# A helical minibinder on the surface of UPF0235 protein HY319_05695

The binder covers a patch of UPF0235 protein HY319_05695 where β-strands form a floor, bordered by loops carrying acidic and basic side chains. It is 79 residues long and meets this surface with its second and third helices.

Target sequence: MVELDLHRDGDVLSVRIRVVPRARKAELAGIEAGALVVRIPAPPVEGKANEAVREFLAKAFRLRKSQVEIKTGEKSRHKIVVLRGAEPDRIRALAQGKE

Starting binder sequence: SPEDEEEAERIYQAARRKMLRIQRRILAGENPAELSQEMFGEYVKAFTLLRRKGGKPAADRLAELYMELKDEIIEAAAQ

Here is the predicted structure of the unmutated complex.
């Protein structure tokens, strides 16, 4: 079983993601090495990829965009995303493809 | 401030030591899923402290280390 790396501090949930740019569509693509794989049609351009990821994750997890923050910069496709007010069990289920 | 820079270095080095110990256990085959989550938790906690004490550059330094350690784990698993 592949486990998603999560860290909870109060109502803040930190999640590690791996961004795959230039995809045909935005989608969650499972868990690899503890990171949630997020496919995004946007090019790998700083700022644009992050905003596309933030928008997609808000929609996918049924959160407001203000509840989703990308903490780390564009140095690699491995990023920390902060989800405020998210329930860990629901995030794990969605990451594993359960709806 | 010089005091914040010294504290940031202490936080960075403590986090580095913890993550390296965890990485060695993962590379040795010990509970990789559980230990990966533990390493991520240590990283997030230290990142938060470093951002406050040393700002974005200090936190980014830790992020670079964390990604390097994860890349090494991924590479070893592919061998």
């Amino acid at each position: 079983m592949v486990e998603l790396d999560l860290h909870r501090d109060g109502d803040v949930l930190s999640v590690r993601i791996r961004v795959v740019p230039r995809a045909r569509k935005a989608e969650l693509a499972g868990i690899e090495a503890g990171a949630l794989v997020v496919r995004i049609p946007a090019p790998p351009v700083e700022g644009k990829a992050n905003e596309a990821v933030r928008e997609f994750l808000a929609k996918a997890f049924r959160l407001r965009k203000s509840q989703v923050e990308i903490k780390t910069g564009e140095k690699s496709r491995h990023k920390i995303v902060v989800l405020r007010g998210a329930e860990p069990d629901r995030i794990r289920a969605l990451a594993q493809g359960k709806e | 401030s010089p005091e914040d820079e010294e504290e940031a270095e202490r936080i960075y080095q403590a986090a580095r030591r913890k993550m390296l110990r965890i990485q060695r256990r993962i590379l040795a085959g010990e509970n990789p899923a559980e230990l990966s989550q533990e390493m991520f938790g240590e990283y997030v906690k230290a990142f938060t402290l470093l951002r406050r004490k040393g700002g974005k550059p200090a936190a980014d330094r830790l992020a670079e280390l964390y990604m390097e350690l994860k890349d090494e784990i991924i590479e070893a698993a592919a061998q």

All structures and changes in binding here are computed, not measured. Each mutant is made from the current lead, initially the starting binder, and compared with it. Mutations are always in the binder, and target residues are identified as such.

## 1. Phe40 to Thr, Gly41 to Asp

In helix 2, Phe40 lies across target Asp5, Leu6, His7, Ser14, Val15 and Arg16, while Gly41 grazes target His7. The predicted effect on affinity is severely detrimental. The mutant has no reliable placement and is dropped. Losing the broad ring is a plausible cause, though the new aspartate may contribute.

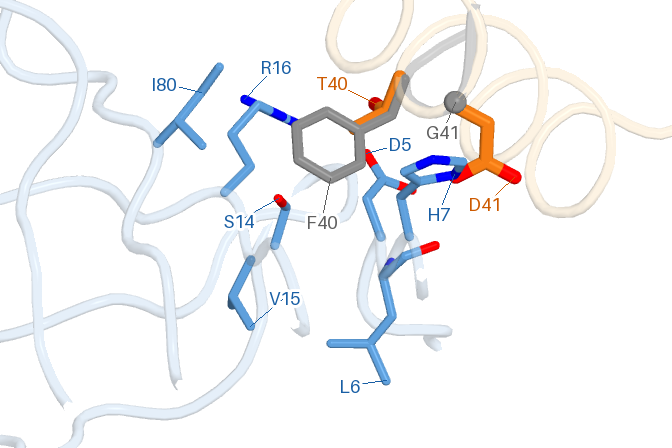
Phe40 to Thr and Gly41 to Asp overlaid on the earlier pose, with old side chains gray, new ones orange, and target residues, including His7 and Arg16, blue. In every panel, a dashed line is a polar contact in that particular model; a bond that most other predictions lack is treated as absent in the text.

## 2. Glu64 to Gln, Ile74 to Ala

In helix 3, Glu64 has no lasting partner and Ile74 rests on target Ala33. The expected consequence is preserved binding, and the current lead stays. Neither new residue holds a contact, while binder Ser36 and Gln37 engage target Asp5. The isoleucine contact seems minor or easily offset.

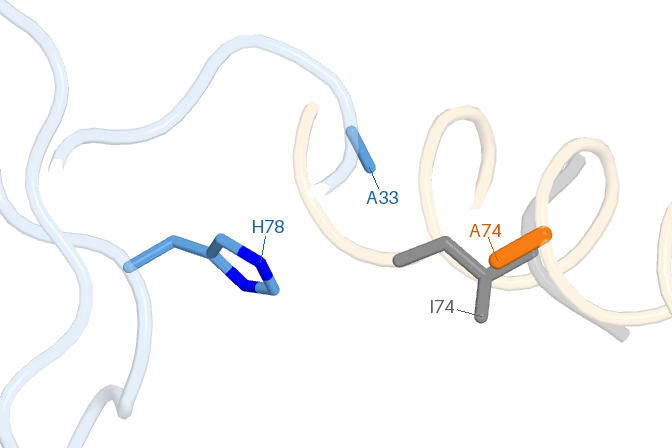
Ile74 to Ala, with target Ala33 and His78.

## 3. Gln37 to Glu, Phe40 to Val

Gln37, in helix 2, skims target Leu4, Asp5, Leu6 and Arg92, a turn from where Phe40 covers the strands. These mutations are predicted to destabilize the complex greatly and are discarded. No convincing binding mode emerges. Valine is probably too short to replace the ring, and glutamate may repel target Asp5.

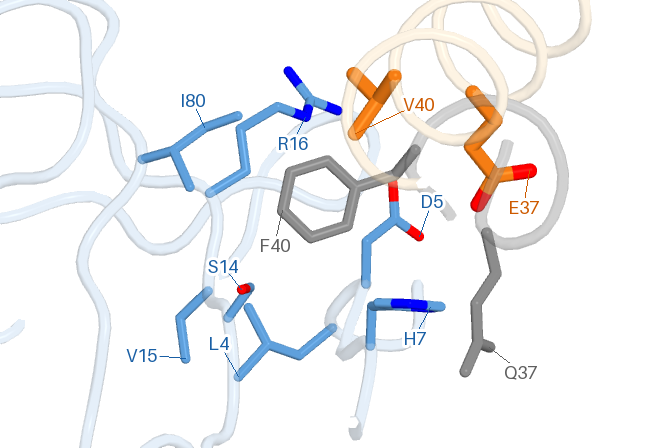
Phe40 to Val and Gln37 to Glu, with target Asp5, His7 and Arg16.

## 4. Gln37 to Asn, Lys70 to Ile

Gln37 sits loosely by target Asp5 and Leu6. Lys70, in helix 3, forms a salt bridge with target Asp5 but lies near the positive target Arg16. With both mutations applied, modelled contact with the target strengthens, and this becomes the current lead.

Asn37 makes backbone hydrogen bonds with target Asp5 and Leu6, and Ile70 leans on target Arg16. Binder Ser36 also meets target Met1 and hydrogen-bonds to target Asp5. A better-placed amide and relief of charge repulsion could each explain the gain.

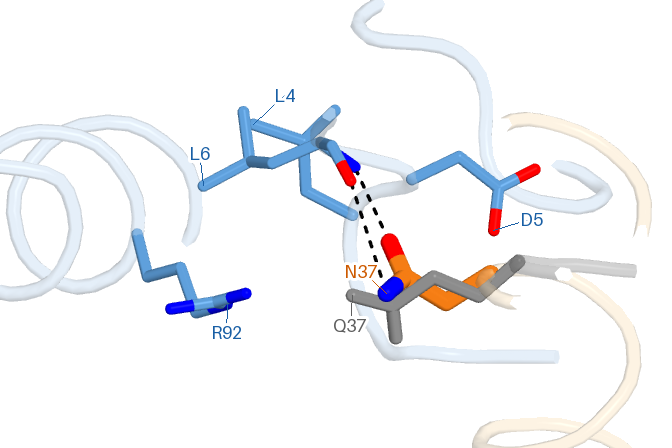
Gln37 to Asn, with target Leu4, Asp5, Leu6 and Arg92.

## 5. Val44 to Thr, Ile74 to Arg

Val44, in helix 2, sits against target His7 and Ser14, and Ile74 against target Ala33. According to the structural model, the pair decreases binding, so it is dropped. Thr44 retains only the histidine contact, Arg74 brings positive charge near target Arg16, and binder Thr48 loses its hydrogen bond to target Lys71. Poorer packing, repulsion or both may be responsible.

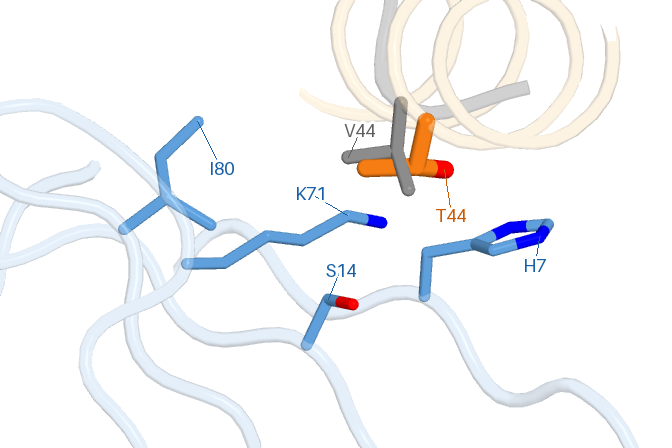
Val44 to Thr, with target His7, Ser14, Lys71 and Ile80.

## 6. Asn37 to Tyr, Lys56 to His

Asn37 hydrogen-bonds with target Asp5 and Leu6, whereas Lys56, in helix 3, just brushes target Glu74. The computed outcome is a large loss of binding. With no dependable pose, the mutant is set aside. Tyrosine may be too bulky for the asparagine's place, although the histidine's effect cannot be separated.

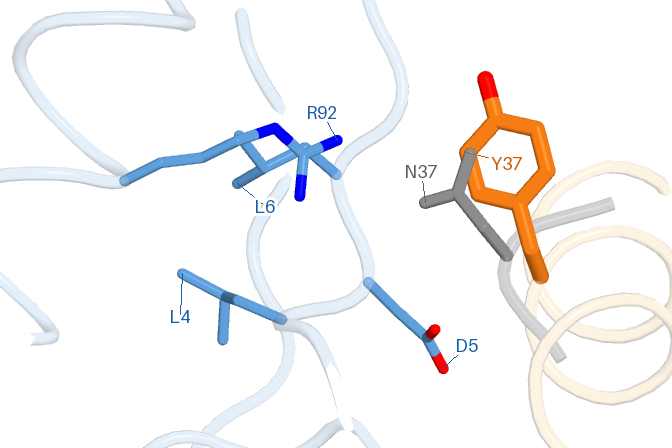
Asn37 to Tyr, with target Leu4, Asp5, Leu6 and Arg92.

## 7. Phe40 to Leu, Ile74 to Val

Phe40 spans the target segments around Leu6 and Val15, and Ile74 meets target Ala33. No real effect on affinity is expected, and neither mutation is kept. Leu40 holds only target Asp5, Leu6 and His7, and Val74 hardly reaches the surface. Binder Tyr43 gains a hydrogen bond to target Thr72, while binder Tyr66 loses its bond to target Arg16. A fairly large hydrophobic residue at 40 apparently suffices, perhaps helped by these shifts.

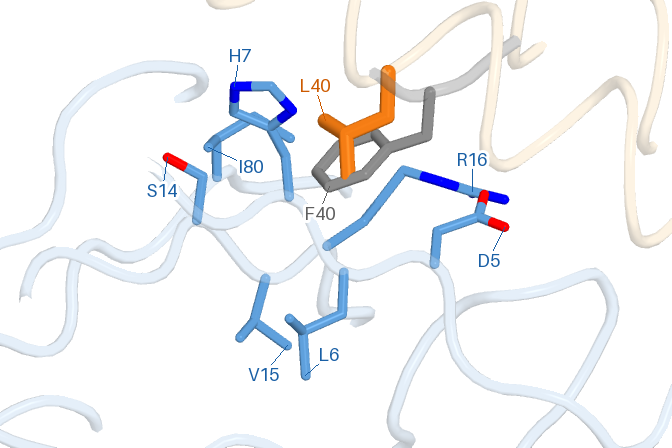
Phe40 to Leu, with target Asp5, Leu6, His7 and Arg16.

## 8. Phe40 to Gln, Met67 to Ile

Phe40 covers the strand floor, and Met67, in helix 3, lies against target His78. The predicted consequence is greatly weakened binding, and the pair is discarded. The mutant finds no well-defined position. Burying a polar amide at 40 is probably costly, though the branched isoleucine could also interfere.

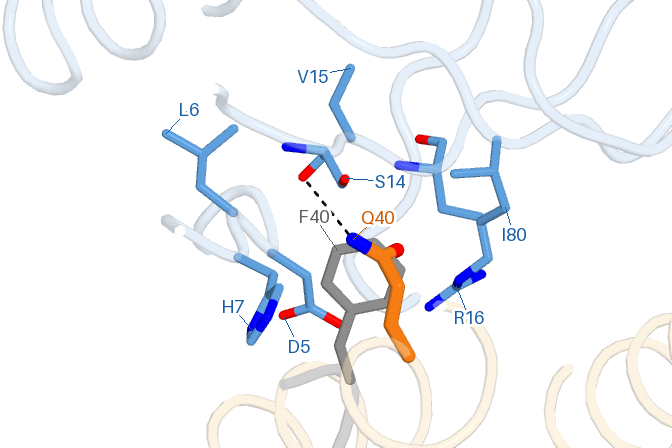
Phe40 to Gln, with target His7, Ser14, Val15 and Arg16.

## 9. Phe47 to His, Glu64 to Asp

Phe47, in helix 2, rests on target Thr72, and in the current lead Glu64 forms a salt bridge with target Lys75. The mutations leave the modelled complex about as stable as before and are not adopted. His47 only skims target Lys71 and Thr72, and Asp64 loses the bridge, suggesting that neither original contact contributes much.

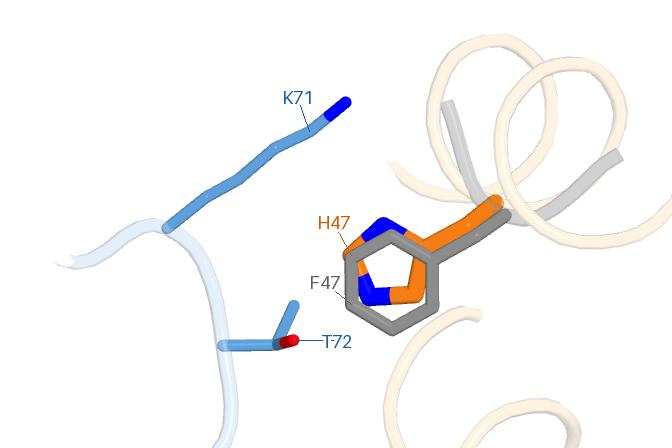
Phe47 to His, with target Lys71 and Thr72.

## 10. Ser36 to Glu, Tyr66 to His

Ser36, in helix 2, touches target Met1 and hydrogen-bonds to target Asp5. Tyr66, in helix 3, lies against target Arg16 and hydrogen-bonds to it. With both replaced, contact with the target is predicted to weaken, so the current lead stands.

Glu36 puts negative charge beside target Asp5, binder Asn37 loses its bond to that residue, and His66 scarcely reaches the arginine. Repulsion and lost hydrogen bonds may both contribute.

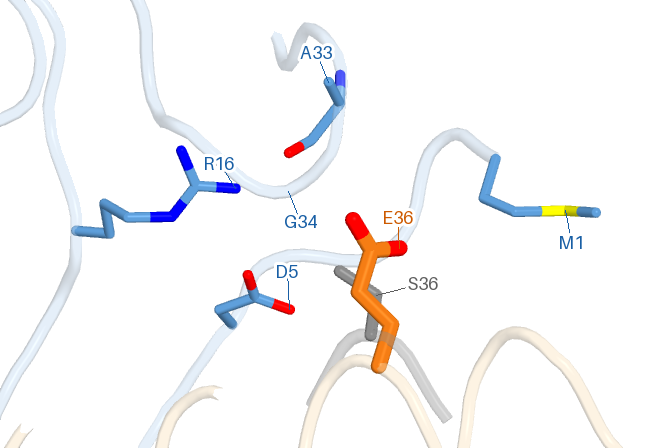
Ser36 to Glu, with target Met1, Asp5 and Arg16.

## 11. Asp60 to Asn, Ile74 to Val

Asp60, in helix 3, makes no persistent contact, and Ile74 touches target Ala33. In the structural model, binding is essentially unaffected, and the current lead remains. Asn60 is equally unengaged, Val74 makes only glancing contact, and binder Ser36 slips off target Met1. Both mutated sites look peripheral.

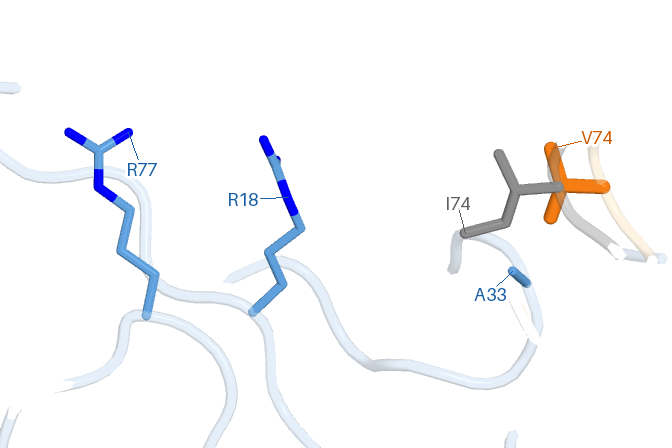
Ile74 to Val, with target Arg18, Ala33 and Arg77.

## 12. Ser36 to Glu, Val44 to Ile

Ser36 engages target Met1 and Asp5, while Val44 fits against target His7 and Ser14. The predicted outcome is a large loss of binding. No credible docked arrangement remains, and the mutant is dropped. Glutamate probably repels target Asp5 again, and the larger isoleucine may crowd the strands.

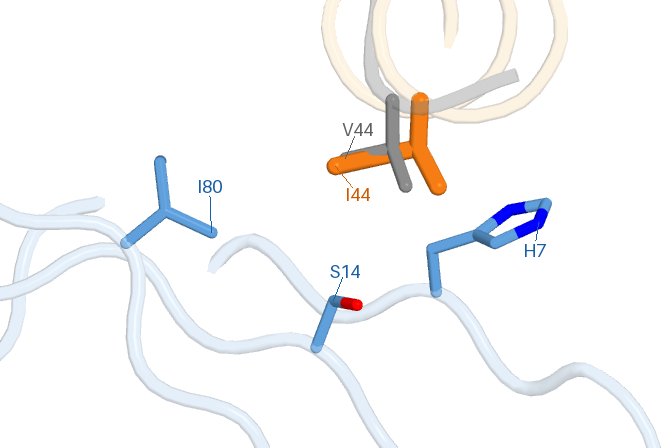
Val44 to Ile, with target His7, Ser14 and Ile80.

## 13. Ser36 to Lys

Here the serine that contacts target Met1 and Asp5 changes alone. The computed effect on affinity is detrimental, so serine stays. Lys36 merely brushes target Asp5, Ala33 and Gly34, and binder Phe47 leaves target Thr72. Together with the glutamate mutants, this suggests that a small hydrogen-bonding group fits better here than a long side chain of either charge.

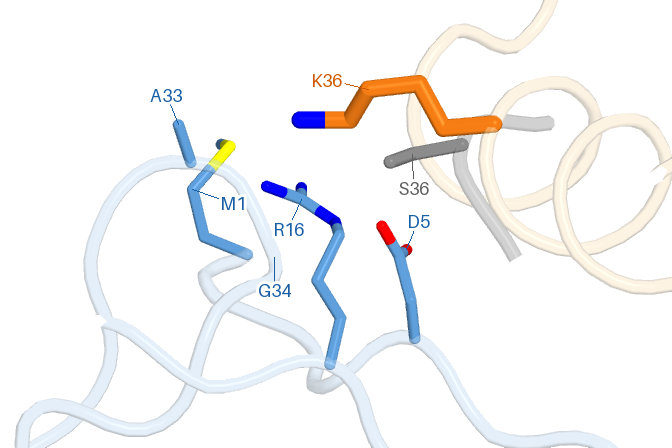
Ser36 to Lys, with target Met1, Asp5, Ala33 and Gly34.

## 14. Glu64 to Asp

This mutation shortens the side chain paired with target Lys75 by one methylene. The expected consequence is preserved binding, and Glu64 is retained. Asp64 has no stable partner, so the salt bridge appears dispensable, perhaps because water competes well for both charges.

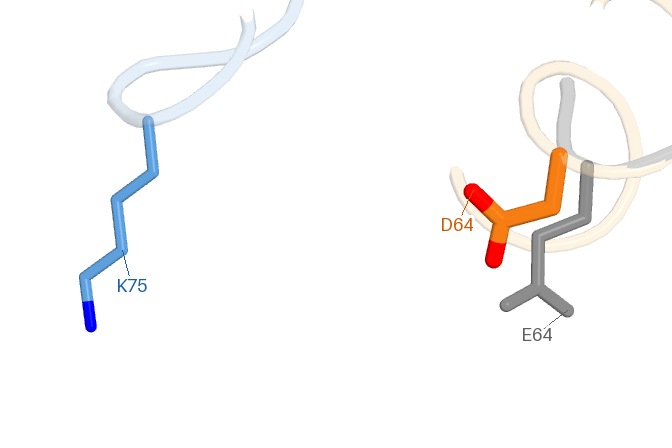
Glu64 to Asp, with target Lys75.

## 15. Ile70 to Tyr

Ile70 presents a nonpolar surface to target Arg16. Tyrosine is predicted to destabilize the complex and is not kept. Yet it lies against target Arg16 and Ala33, hydrogen-bonding to the arginine and to the alanine's backbone. These added contacts do not explain the loss.

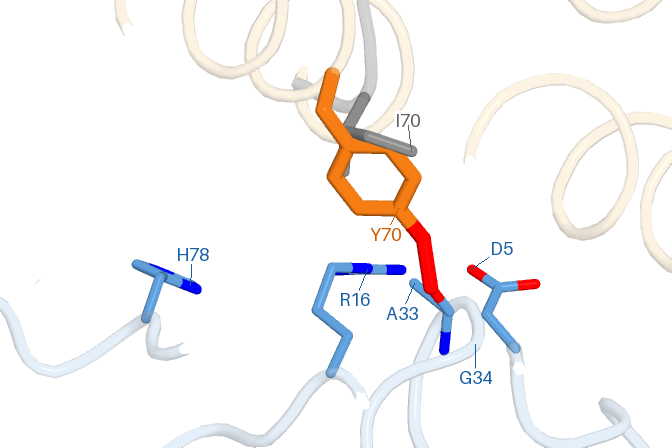
Ile70 to Tyr, with target Asp5, Arg16 and Ala33.

## 16. Phe40 to His

The phenyl ring spanning the target strands gives way to a smaller, more polar ring. Modelled contact with the target weakens, and Phe40 stays. His40 preserves most contacts and hydrogen-bonds to the backbone of target Ser14, while binder Thr48 loses its bond to target Lys71. Since leucine is tolerated, nonpolar bulk seems to matter more here than aromaticity.

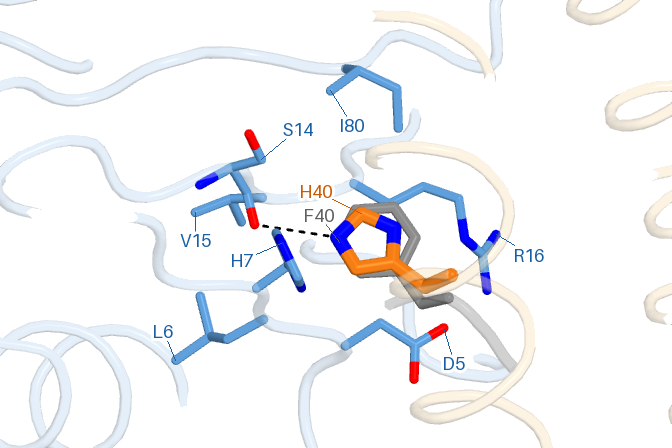
Phe40 to His, with target His7, Ser14, Val15 and Arg16.

## 17. Phe47 to Tyr

This adds a hydroxyl to the ring resting on target Thr72. According to the structural model, binding increases, and the mutant becomes the current lead. Tyr47 keeps that contact and also reaches target Ile80. Because the smaller histidine made little difference, the gain probably comes from the added reach.

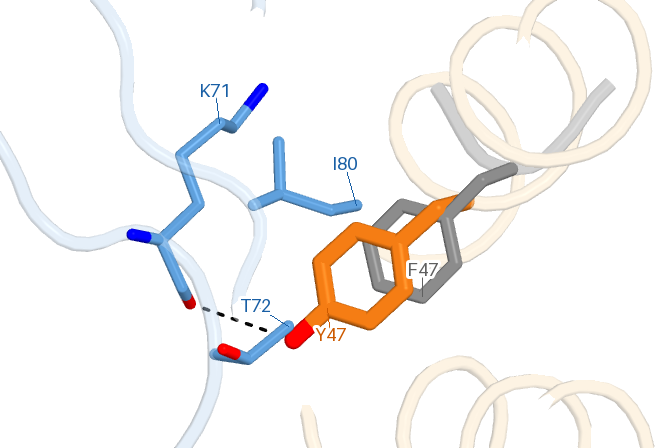
Phe47 to Tyr, with target Lys71, Thr72 and Ile80.

## 18. Arg51 to Asp, Met67 to Asp

Arg51, in helix 2, grazes target Lys71, and Met67 now lies along target Ser76, Arg77 and His78. The predicted outcome is a large gain in binding, and both mutations are kept.

Asp67 forms a salt bridge with target Arg77 and hydrogen-bonds to the backbone of target Arg77 and His78. Binder Tyr66 also meets that histidine, although binder Thr48 loses its bond to target Lys71. Asp51 still only grazes the lysine, but with the opposite charge. The contacts point toward Asp67 as the larger contributor, though neither mutation is tested alone.

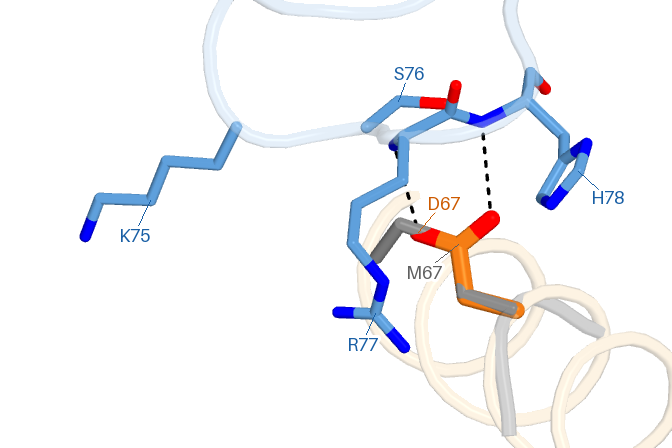
Met67 to Asp, with target Lys75, Ser76, Arg77 and His78.

## The resulting binder

Mutant 18 is the best design overall, with far better predicted binding than the start. It carries Gln37 to Asn, Phe47 to Tyr, Arg51 to Asp, Met67 to Asp and Lys70 to Ile.

Final binder sequence: SPEDEEEAERIYQAARRKMLRIQRRILAGENPAELSNEMFGEYVKAYTLLDRKGGKPAADRLAELYDELIDEIIEAAAQ

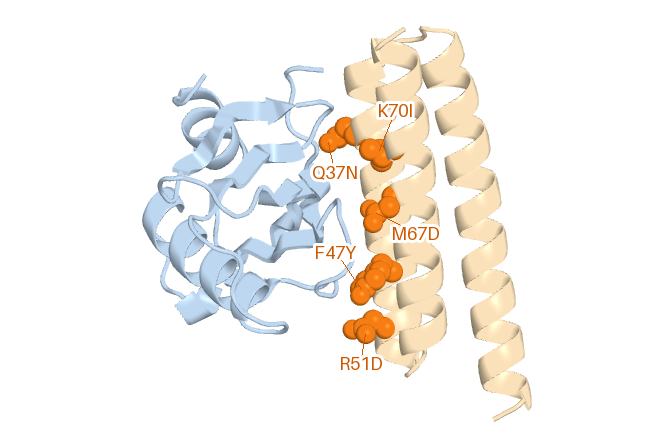
The whole final complex, with the target pale blue, the binder pale orange, and side chains that differ from the start as orange spheres.

## What this target wants

The predictions favor a hydrophobic center on helix 2, with Phe40 across the strands and Val44 beside it. Leucine can stand in at 40, but every mutant with a short or polar residue there fares worse. Tyrosine is preferred at 47, where in the final complex it reaches target Ile80 and hydrogen-bonds to the backbone of target Lys71.

Around that center, they favor short polar side chains: Ser36 and Asn37 by target Asp5 and Leu6, and Asp67 against the loop bearing target Arg77 and His78. Binder Asp71 also pairs with that arginine, and binder Tyr66 holds target Arg16. Isoleucine is preferred to tyrosine at 70, while positions 60, 64 and 74 tolerate the conservative or smaller replacements tried.

The changes to avoid appear to be long charged residues at 36 and, on the evidence of paired mutations only, a bulky ring at 37 and like charges near target Asp5 or Arg16.